# A nanobody against a plasmid stabilization system protein

The surface this nanobody covers is mostly helical, with nonpolar and aromatic side chains lying between an arginine at one end and an aspartate at the other. It belongs to a plasmid stabilization system protein from Pseudomonadota. All structures and binding effects here are model predictions, and experiments might show otherwise.

Target sequence: MRLLWRPSAEEDRRAIFLYIATDNIAAAEALDDRIASCARQLLDFPGSGREGRISNTRELVIPGTRYLIVYSASQETTEIIRVLHTAQKWPPDEDSPEN

Starting nanobody: QVQLQESGGGLVQPGGSLRLSCAASGSILSSNFVGWYRQDPGKGRELVALIKPTGKRNYAGSVKGRFTISRDNAKNTVYLEMSSLKPEDTAVYYCNAFRVSGFGLLEEFWGQGTQVTVSS

Predicted complex (target, then binder):
């Protein structure tokens, strides 16, 4: 069983860290540790999140925070897709010029 | 393109002081958060000090009371004044400027780093 972080999820962690650090560096460090810990726990309990808004994904609200983890789980791999604020728009706008 | 350039690093004895400077090629430091990170070889970067566009400052516990971050918008420069330096402050120090919302990182810039060595 492997834990993989999609680049988008690593970018989310960076953004969250910086956002909290603008107010409190120690709090930013603590939240980032908690995000990592919750992601790690999904290896043991991949079903602990709810059915995700995107097909074949699940969403776990990180207890005591306003953040959630978007992930997918297979028998061999848990992939962290995004880490989002619960008020954040998800899924993305389909008309976005990603391409 | 915005560029950040650190300067002011060097060799100093324990208990000594240094002032690091981070100069920007544009006026972005007045509208951005600016932070100083440090990194030992083989380790991750540690955020040690941060200054908001409003001028409010935050510090890591390891440097609080010894380091002071400040901003001079007229010179497009942010400073890190380091006092009571210890051998464990030895690191490459990086300047970082960014804009962030609760929903994402809007922009981020890094300098190339400046070496600080605290040794007797």
């Amino acid at each position: 069983m492997r834990l993989l972080w999609r680049p988008s999820a690593e970018e989310d962690r960076r953004a969250i860290f910086l956002y909290i650090a603008t107010d409190n560096i120690a709090a930013a460090e603590a939240l980032d540790d908690r995000i990592a810990s919750c992601a790690r726990q999904l290896l043991d309990f991949p079903g602990s999140g709810r059915e995700g808004r995107i097909s074949n994904t699940r969403e776990l609200v990180i207890p005591g925070t306003r953040y959630l983890i978007v992930y997918s789980a297979s028998q061999e791999t848990t992939e962290i897709i995004r880490v989002l604020h619960t008020a954040q728009k998800w899924p993305p706008d389909e008309d976005s010029p990603e391409n | 393109q915005v560029q950040l350039q650190e300067s002011g690093g060097g060799l100093v004895q324990p208990g000594g002081s240094l002032r690091l400077s981070c100069a920007a090629s544009g006026s972005i430091l007045s509208s951005n958060f600016v932070g100083w990170y440090r990194q030992d070889p083989g380790k991750g970067r540690e955020l040690v000090a941060l200054i908001k566009p409003t001028g409010k400052r935050n510090y890591a516990g390891s440097v609080k009371g010894r380091f002071t971050i400040s901003r001079d918008n007229a010179k497009n420069t942010v400073y890190l004044e380091m006092s009571s330096l210890k051998p464990e402050d030895t690191a490459v120090y990086y300047c970082n400027a960014f804009r962030v919302s609760g929903f994402g990182l809007l922009e981020e810039f890094w300098g190339q780093g400046t070496q600080v060595t605290v040794s007797s």

Numbering is sequential along each chain and follows no antibody scheme. At the outset, the binder's CDR3 lies along target residues R14 to Y19 and reaches over to H85, A87 and Q88. CDR1 and CDR2 gather around target T22, while framework side chains meet R14, F17 and I25. Each variant is built on and compared with the incumbent, the best design so far.

## CDR3 and the helical face

The first variant is G102E/L105S. In the binder's CDR3, G102 grazes target Y19 and Q88, and L105 packs against A15 and L18. Upon these edits, the complex is predicted to form far less readily. No reliable pose emerges. Serine probably leaves a nonpolar patch uncovered, although the new glutamate may share the blame.

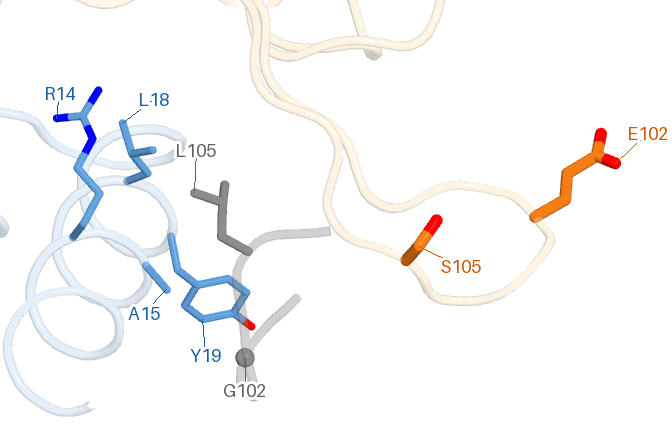
G102E/L105S near target R14, A15, L18 and Y19, with old side chains gray, new ones orange and target residues blue. In every panel, a dashed line is a polar contact in that particular model; the description keeps to bonds found in a majority of the models.

N96K replaces a CDR3 residue that only brushes target R14 and L18. Once it is made, the modelled interaction is severely undermined. The binder has no dependable placement, plausibly because a long, positive side chain fits poorly so close to an arginine.

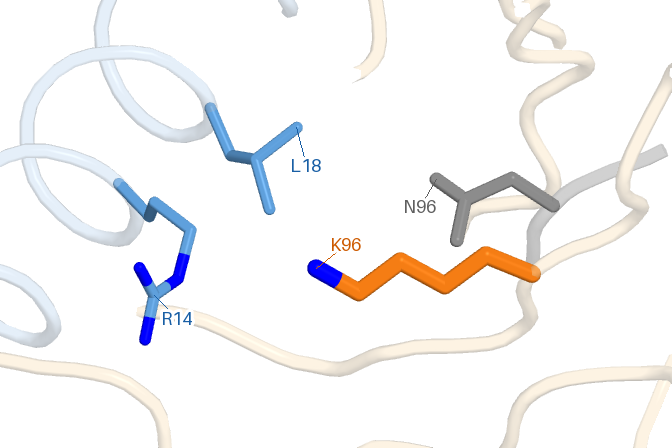
N96K with target R14 and L18.

In N58F/S101Q/E108L, binder N58 starts out hydrogen-bonded to the backbone of target T22 and packed on I25. S101 skims Y19, and E108 forms a salt bridge with R14. The predicted verdict is much worse binding. The pose is uncertain, and with two polar contacts exposed to change at once, no single edit can be held responsible.

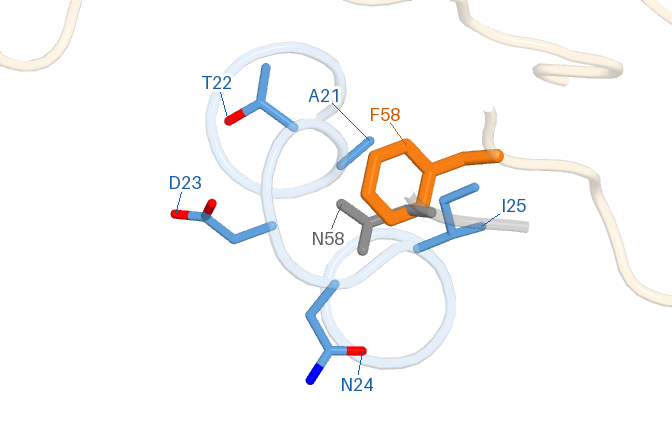
N58F with target residues A21 through I25.

K52L/F98R/S101N alters that same serine and two larger binder residues. K52 pairs with target D23 and bonds to the T22 backbone, while F98 rests on L18 and T22. Computed binding shows a large decrease. No convincing complex is found. Removing a salt bridge and placing a charge against leucine could each be costly.

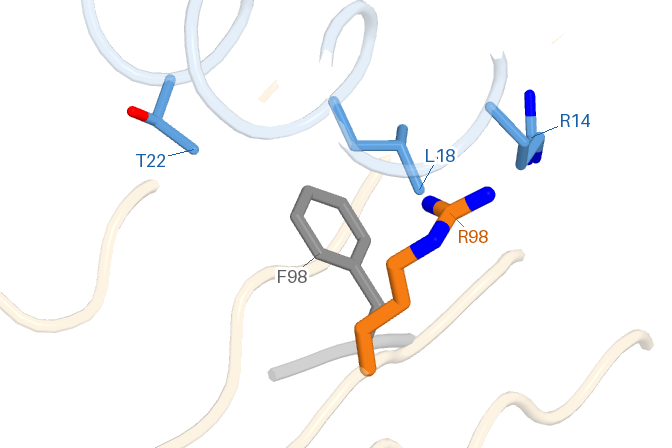
F98R with target R14, L18 and T22.

## CDR1, CDR2 and the rim of the site

L50M changes a CDR2 leucine that packs on target A21 and T22. Due to this edit, the predicted interaction is undermined. The variant lacks a trustworthy pose. Both side chains are hydrophobic, so the branched shape of leucine may matter here.

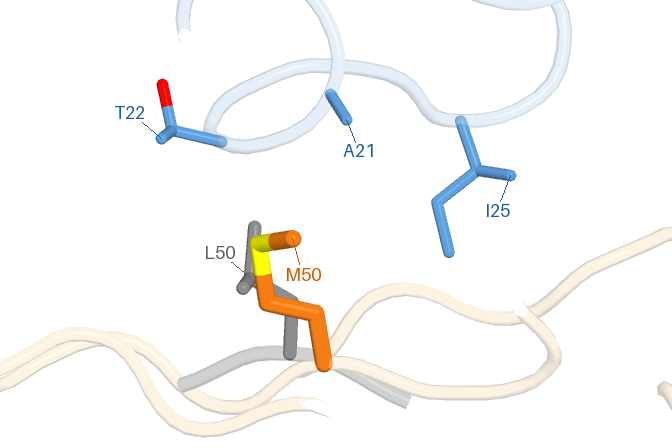
L50M with target A21, T22 and I25.

S31R/P53T/R57A involves three binder residues with no steady contact with the target. Upon these edits, the complex is expected to form more readily, and the variant becomes the incumbent. The new residues also stay clear of the target, though binder V100 gains packing on L18. An indirect effect on loop shape is possible, but the contacts do not establish a cause.

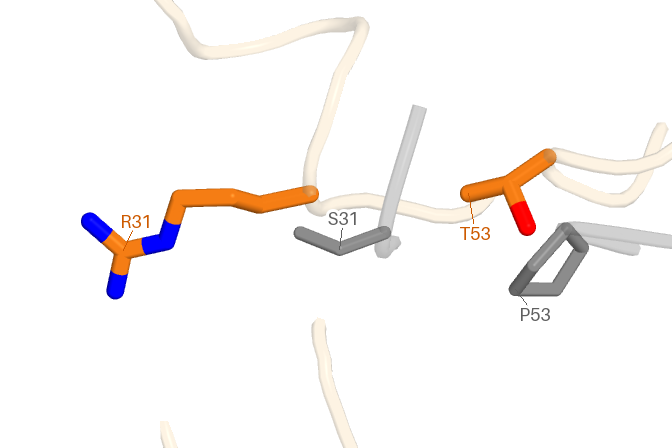
S31R and P53T, with no target residue close enough to be drawn.

In F33N/F103W, the old binder residues are both phenylalanines, F33 lying on target T22 and F103 on H85 and Q88. Once these edits are made, the modelled interaction is strengthened, and both are carried forward. N33 scarcely reaches T22, while W103 packs on A87 and Q88. The broader ring may suit this target loop, but either edit could supply the gain.

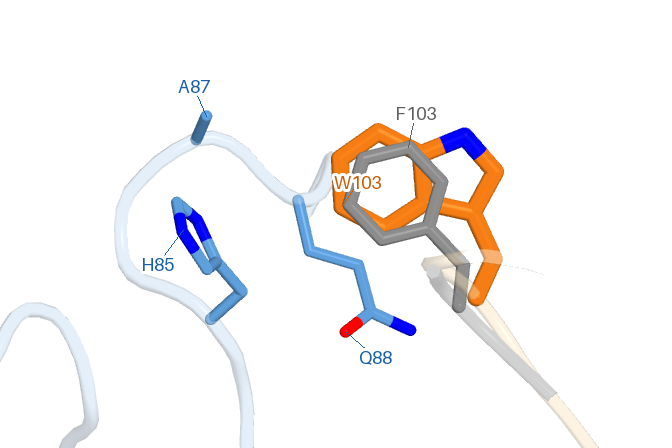
F103W with target H85, A87 and Q88.

Y59F removes the hydroxyl from a CDR2 tyrosine at the fringe of target I25. The computed verdict is essentially steady binding, so the incumbent stays. Phenylalanine makes the same glancing contact, suggesting that the hydroxyl contributes little.

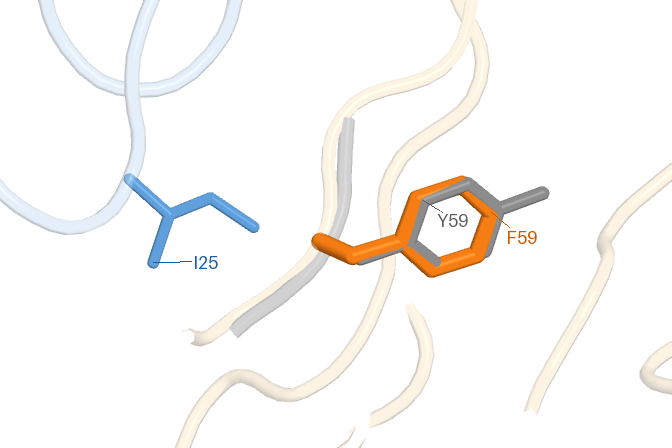
Y59F with target I25.

N33G/L50N/S101G combines edits to binder N33 and S101, which lightly touch target T22 and Y19 respectively, with one to L50, which covers A21 and T22. Predicted binding drops sharply. No pose can be assigned with confidence. As with methionine, the loss of leucine at 50 is suspect, though two new glycines may also loosen the loops.

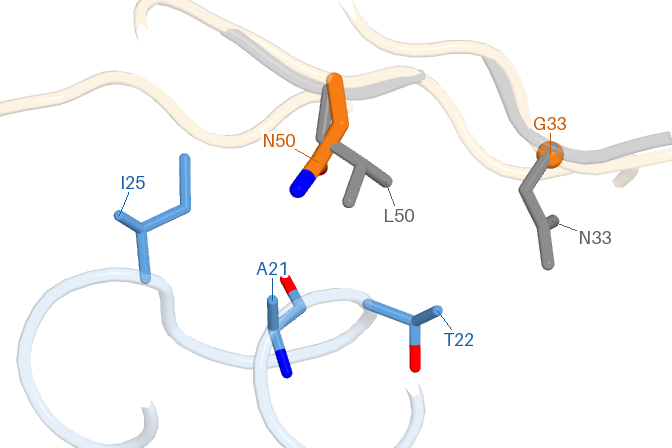
N33G and L50N with target A21, T22 and I25.

## From target R14 to Q88

E108D shortens the binder's salt-bridge partner for target R14 by one methylene group. Due to this edit, the interaction is predicted to weaken. The salt bridge survives, so charge alone does not account for the result. Glutamate's extra reach may allow a less strained pairing.

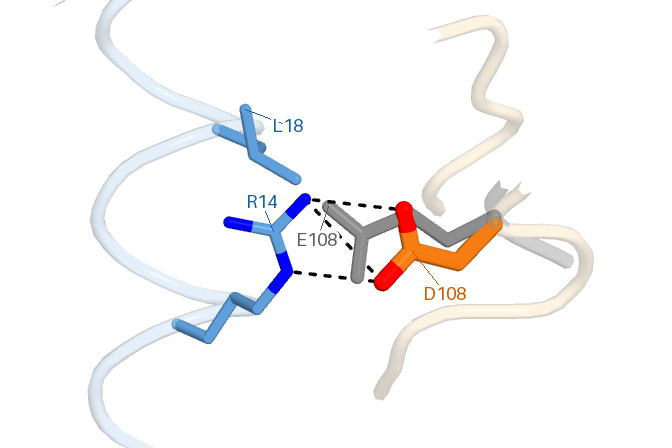
E108D with target R14 and L18.

V100L/W103L changes the binder valine lying on target A15, L18 and Y19 and the tryptophan lying on A87 and Q88. Upon these edits, the modelled complex forms about as readily, and the incumbent is retained. L100 keeps the valine's partners, but L103 makes no lasting contact. Binder L106 now packs on R14 and L18, perhaps compensating, while binder E46 approaches the like-charged target E29.

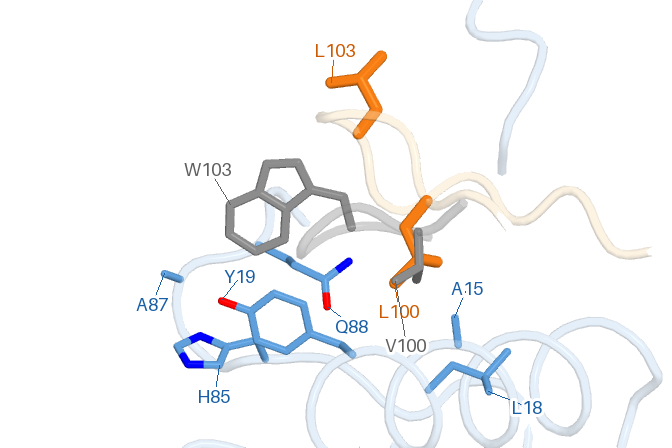
V100L/W103L with target A15, L18, Y19, H85, A87 and Q88.

N58H/V100I edits that valine again, along with binder N58, which bonds to the target's T22 backbone and packs on D23 and I25. Once the pair is introduced, the predicted interaction is greatly undermined. H58 bonds to the backbone of both T22 and D23 and packs on these and I25. I100 loses A15, and binder L106 gains L18. The added contacts do not explain the decline, although a rigid ring at 58 may be hard to accommodate.

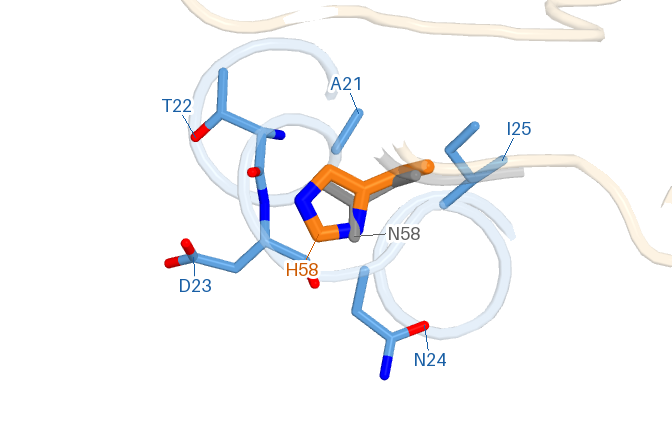
N58H with target residues A21 through I25.

G104V adds a side chain to a CDR3 glycine that just grazes target A15. The predicted verdict is improved binding, making this the new incumbent. Valine itself still has only marginal contact with A15. However, binder W103 gains packing on Y19 and a hydrogen bond to Y67, and N58 bonds to the A21 backbone. Meanwhile V100 leaves A15 and L18, and N58 leaves D23. Valine restricts the backbone more than glycine does, so it probably helps by reshaping the loop and seating the tryptophan.

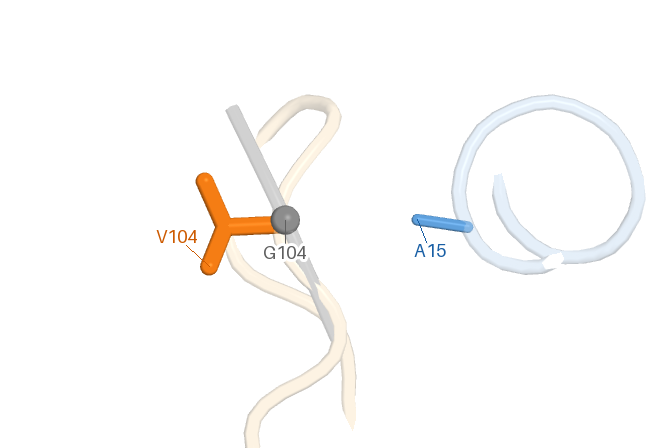
G104V with target A15.

L105H replaces the binder leucine covering target A15 and L18. Computed binding decreases steeply. Histidine finds no steady contact, and neighbouring L106 takes up R14, A15 and L18. Binder V100 loses Y19, and W103 loses both its packing and its hydrogen bond with Y67. Together with the earlier serine variant, this suggests that a nonpolar side chain at 105 holds the loop in register.

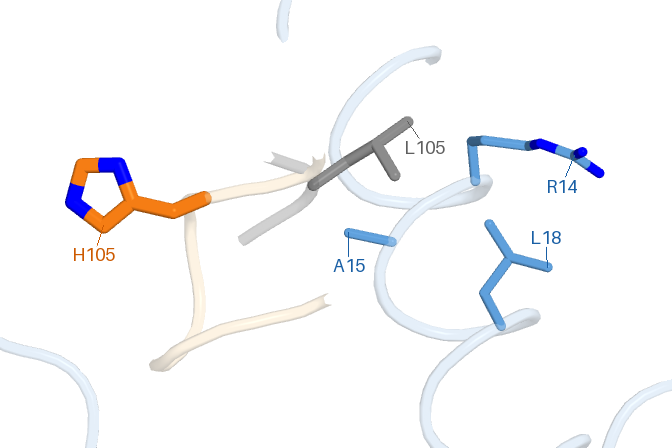
L105H with target R14, A15 and L18.

## Around target L18 and T22

In N58L/G102F, binder N58 begins bonded to the target's A21 backbone and packed on I25, with G102 just touching Y19. Due to these edits, the modelled interaction is largely undisturbed, and neither is kept. L58 packs on T22, D23 and I25, and F102 on Y19. Binder K52 gains a bond to the T22 backbone, while L105 loses L18. These gains may balance that loss and the missing asparagine bond.

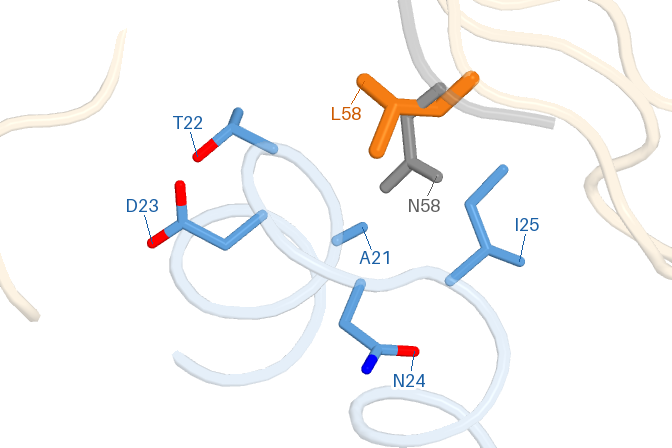
N58L with target residues A21 through I25.

N96H/F98T alters binder N96, on the edge of target R14 and L18, and F98, which spans L18 and T22. Upon these edits, the complex is predicted to form much less readily. Both new residues pack on L18, but T98 does not reach T22. Binder Y37 and N58 lose their hydrogen bonds to R14 and A21, and E46 comes near target E29. Crowding at 96 and an underfilled space at 98 could both contribute.

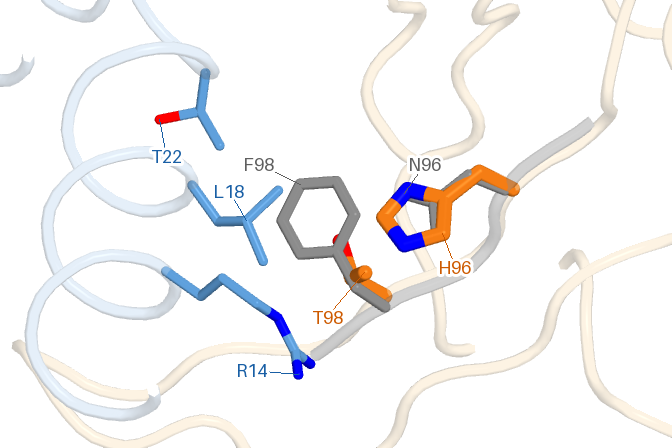
N96H/F98T with target R14, L18 and T22.

F98W enlarges the binder ring that lies across target L18 and T22. Once it is made, the computed interaction is weakened. Tryptophan keeps both partners, binder L50 gains I25, and N96 bonds to R14. However, N58 loses its A21 bond and L105 loses L18. The extra bulk seems to shift neighbouring contacts, so phenylalanine may be the closer fit.

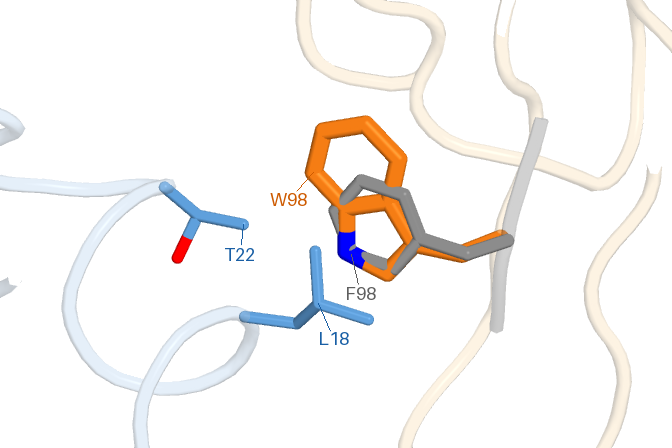
F98W with target L18 and T22.

N58W puts a large ring in place of the binder asparagine that bonds to the target's A21 backbone and packs on I25. The predicted verdict is far worse binding. W58 retains only the I25 contact, while binder L47 loses F17 and L50 loses A21. The ring probably pries this side of the interface apart, in keeping with the variants containing phenylalanine or histidine here.

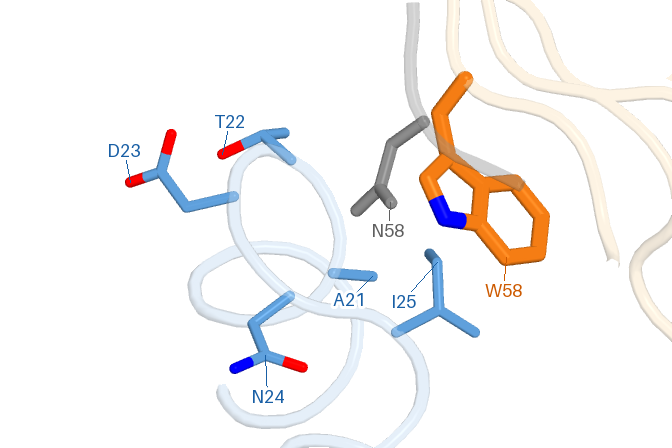
N58W with target residues A21 through I25.

## The interface as a whole

The best design carries S31R/F33N/P53T/R57A/F103W/G104V. It is predicted to bind far better than the starting nanobody, and its interface is modelled with confidence.

Final nanobody: QVQLQESGGGLVQPGGSLRLSCAASGSILSRNNVGWYRQDPGKGRELVALIKTTGKANYAGSVKGRFTISRDNAKNTVYLEMSSLKPEDTAVYYCNAFRVSGWVLLEEFWGQGTQVTVSS

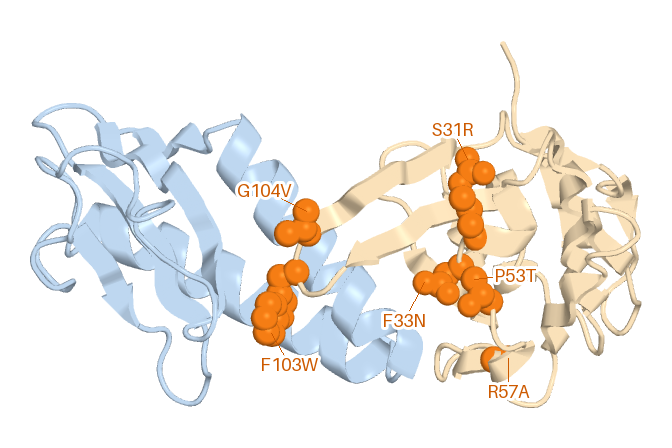
The final complex, with the target pale blue, the binder pale orange and side chains that differ from the start as orange spheres.

The predictions favor closely fitted nonpolar side chains along the target's helix: binder L105 on A15 and L18, F98 on L18 and T22, and L50 on A21 and T22. Binder L47 on F17 and I25 and V100 on Y19 complete this surface. Charged partners flank it, with E108, preferred over aspartate, joining Y37 at target R14, and K52 pairing with D23.

At binder position 58, the predictions favor asparagine for its bond to the target backbone, although leucine is tolerated alongside G102F. In CDR3 they favor V104 beside W103, which then packs on target I16, Y19, Y67, H85, A87 and Q88 and hydrogen-bonds to Y67.

The changes to avoid, on this computed evidence, are rings at 58, lysine at 96, polar residues at 105, and departures from leucine at 50 or phenylalanine at 98, even chemically similar ones.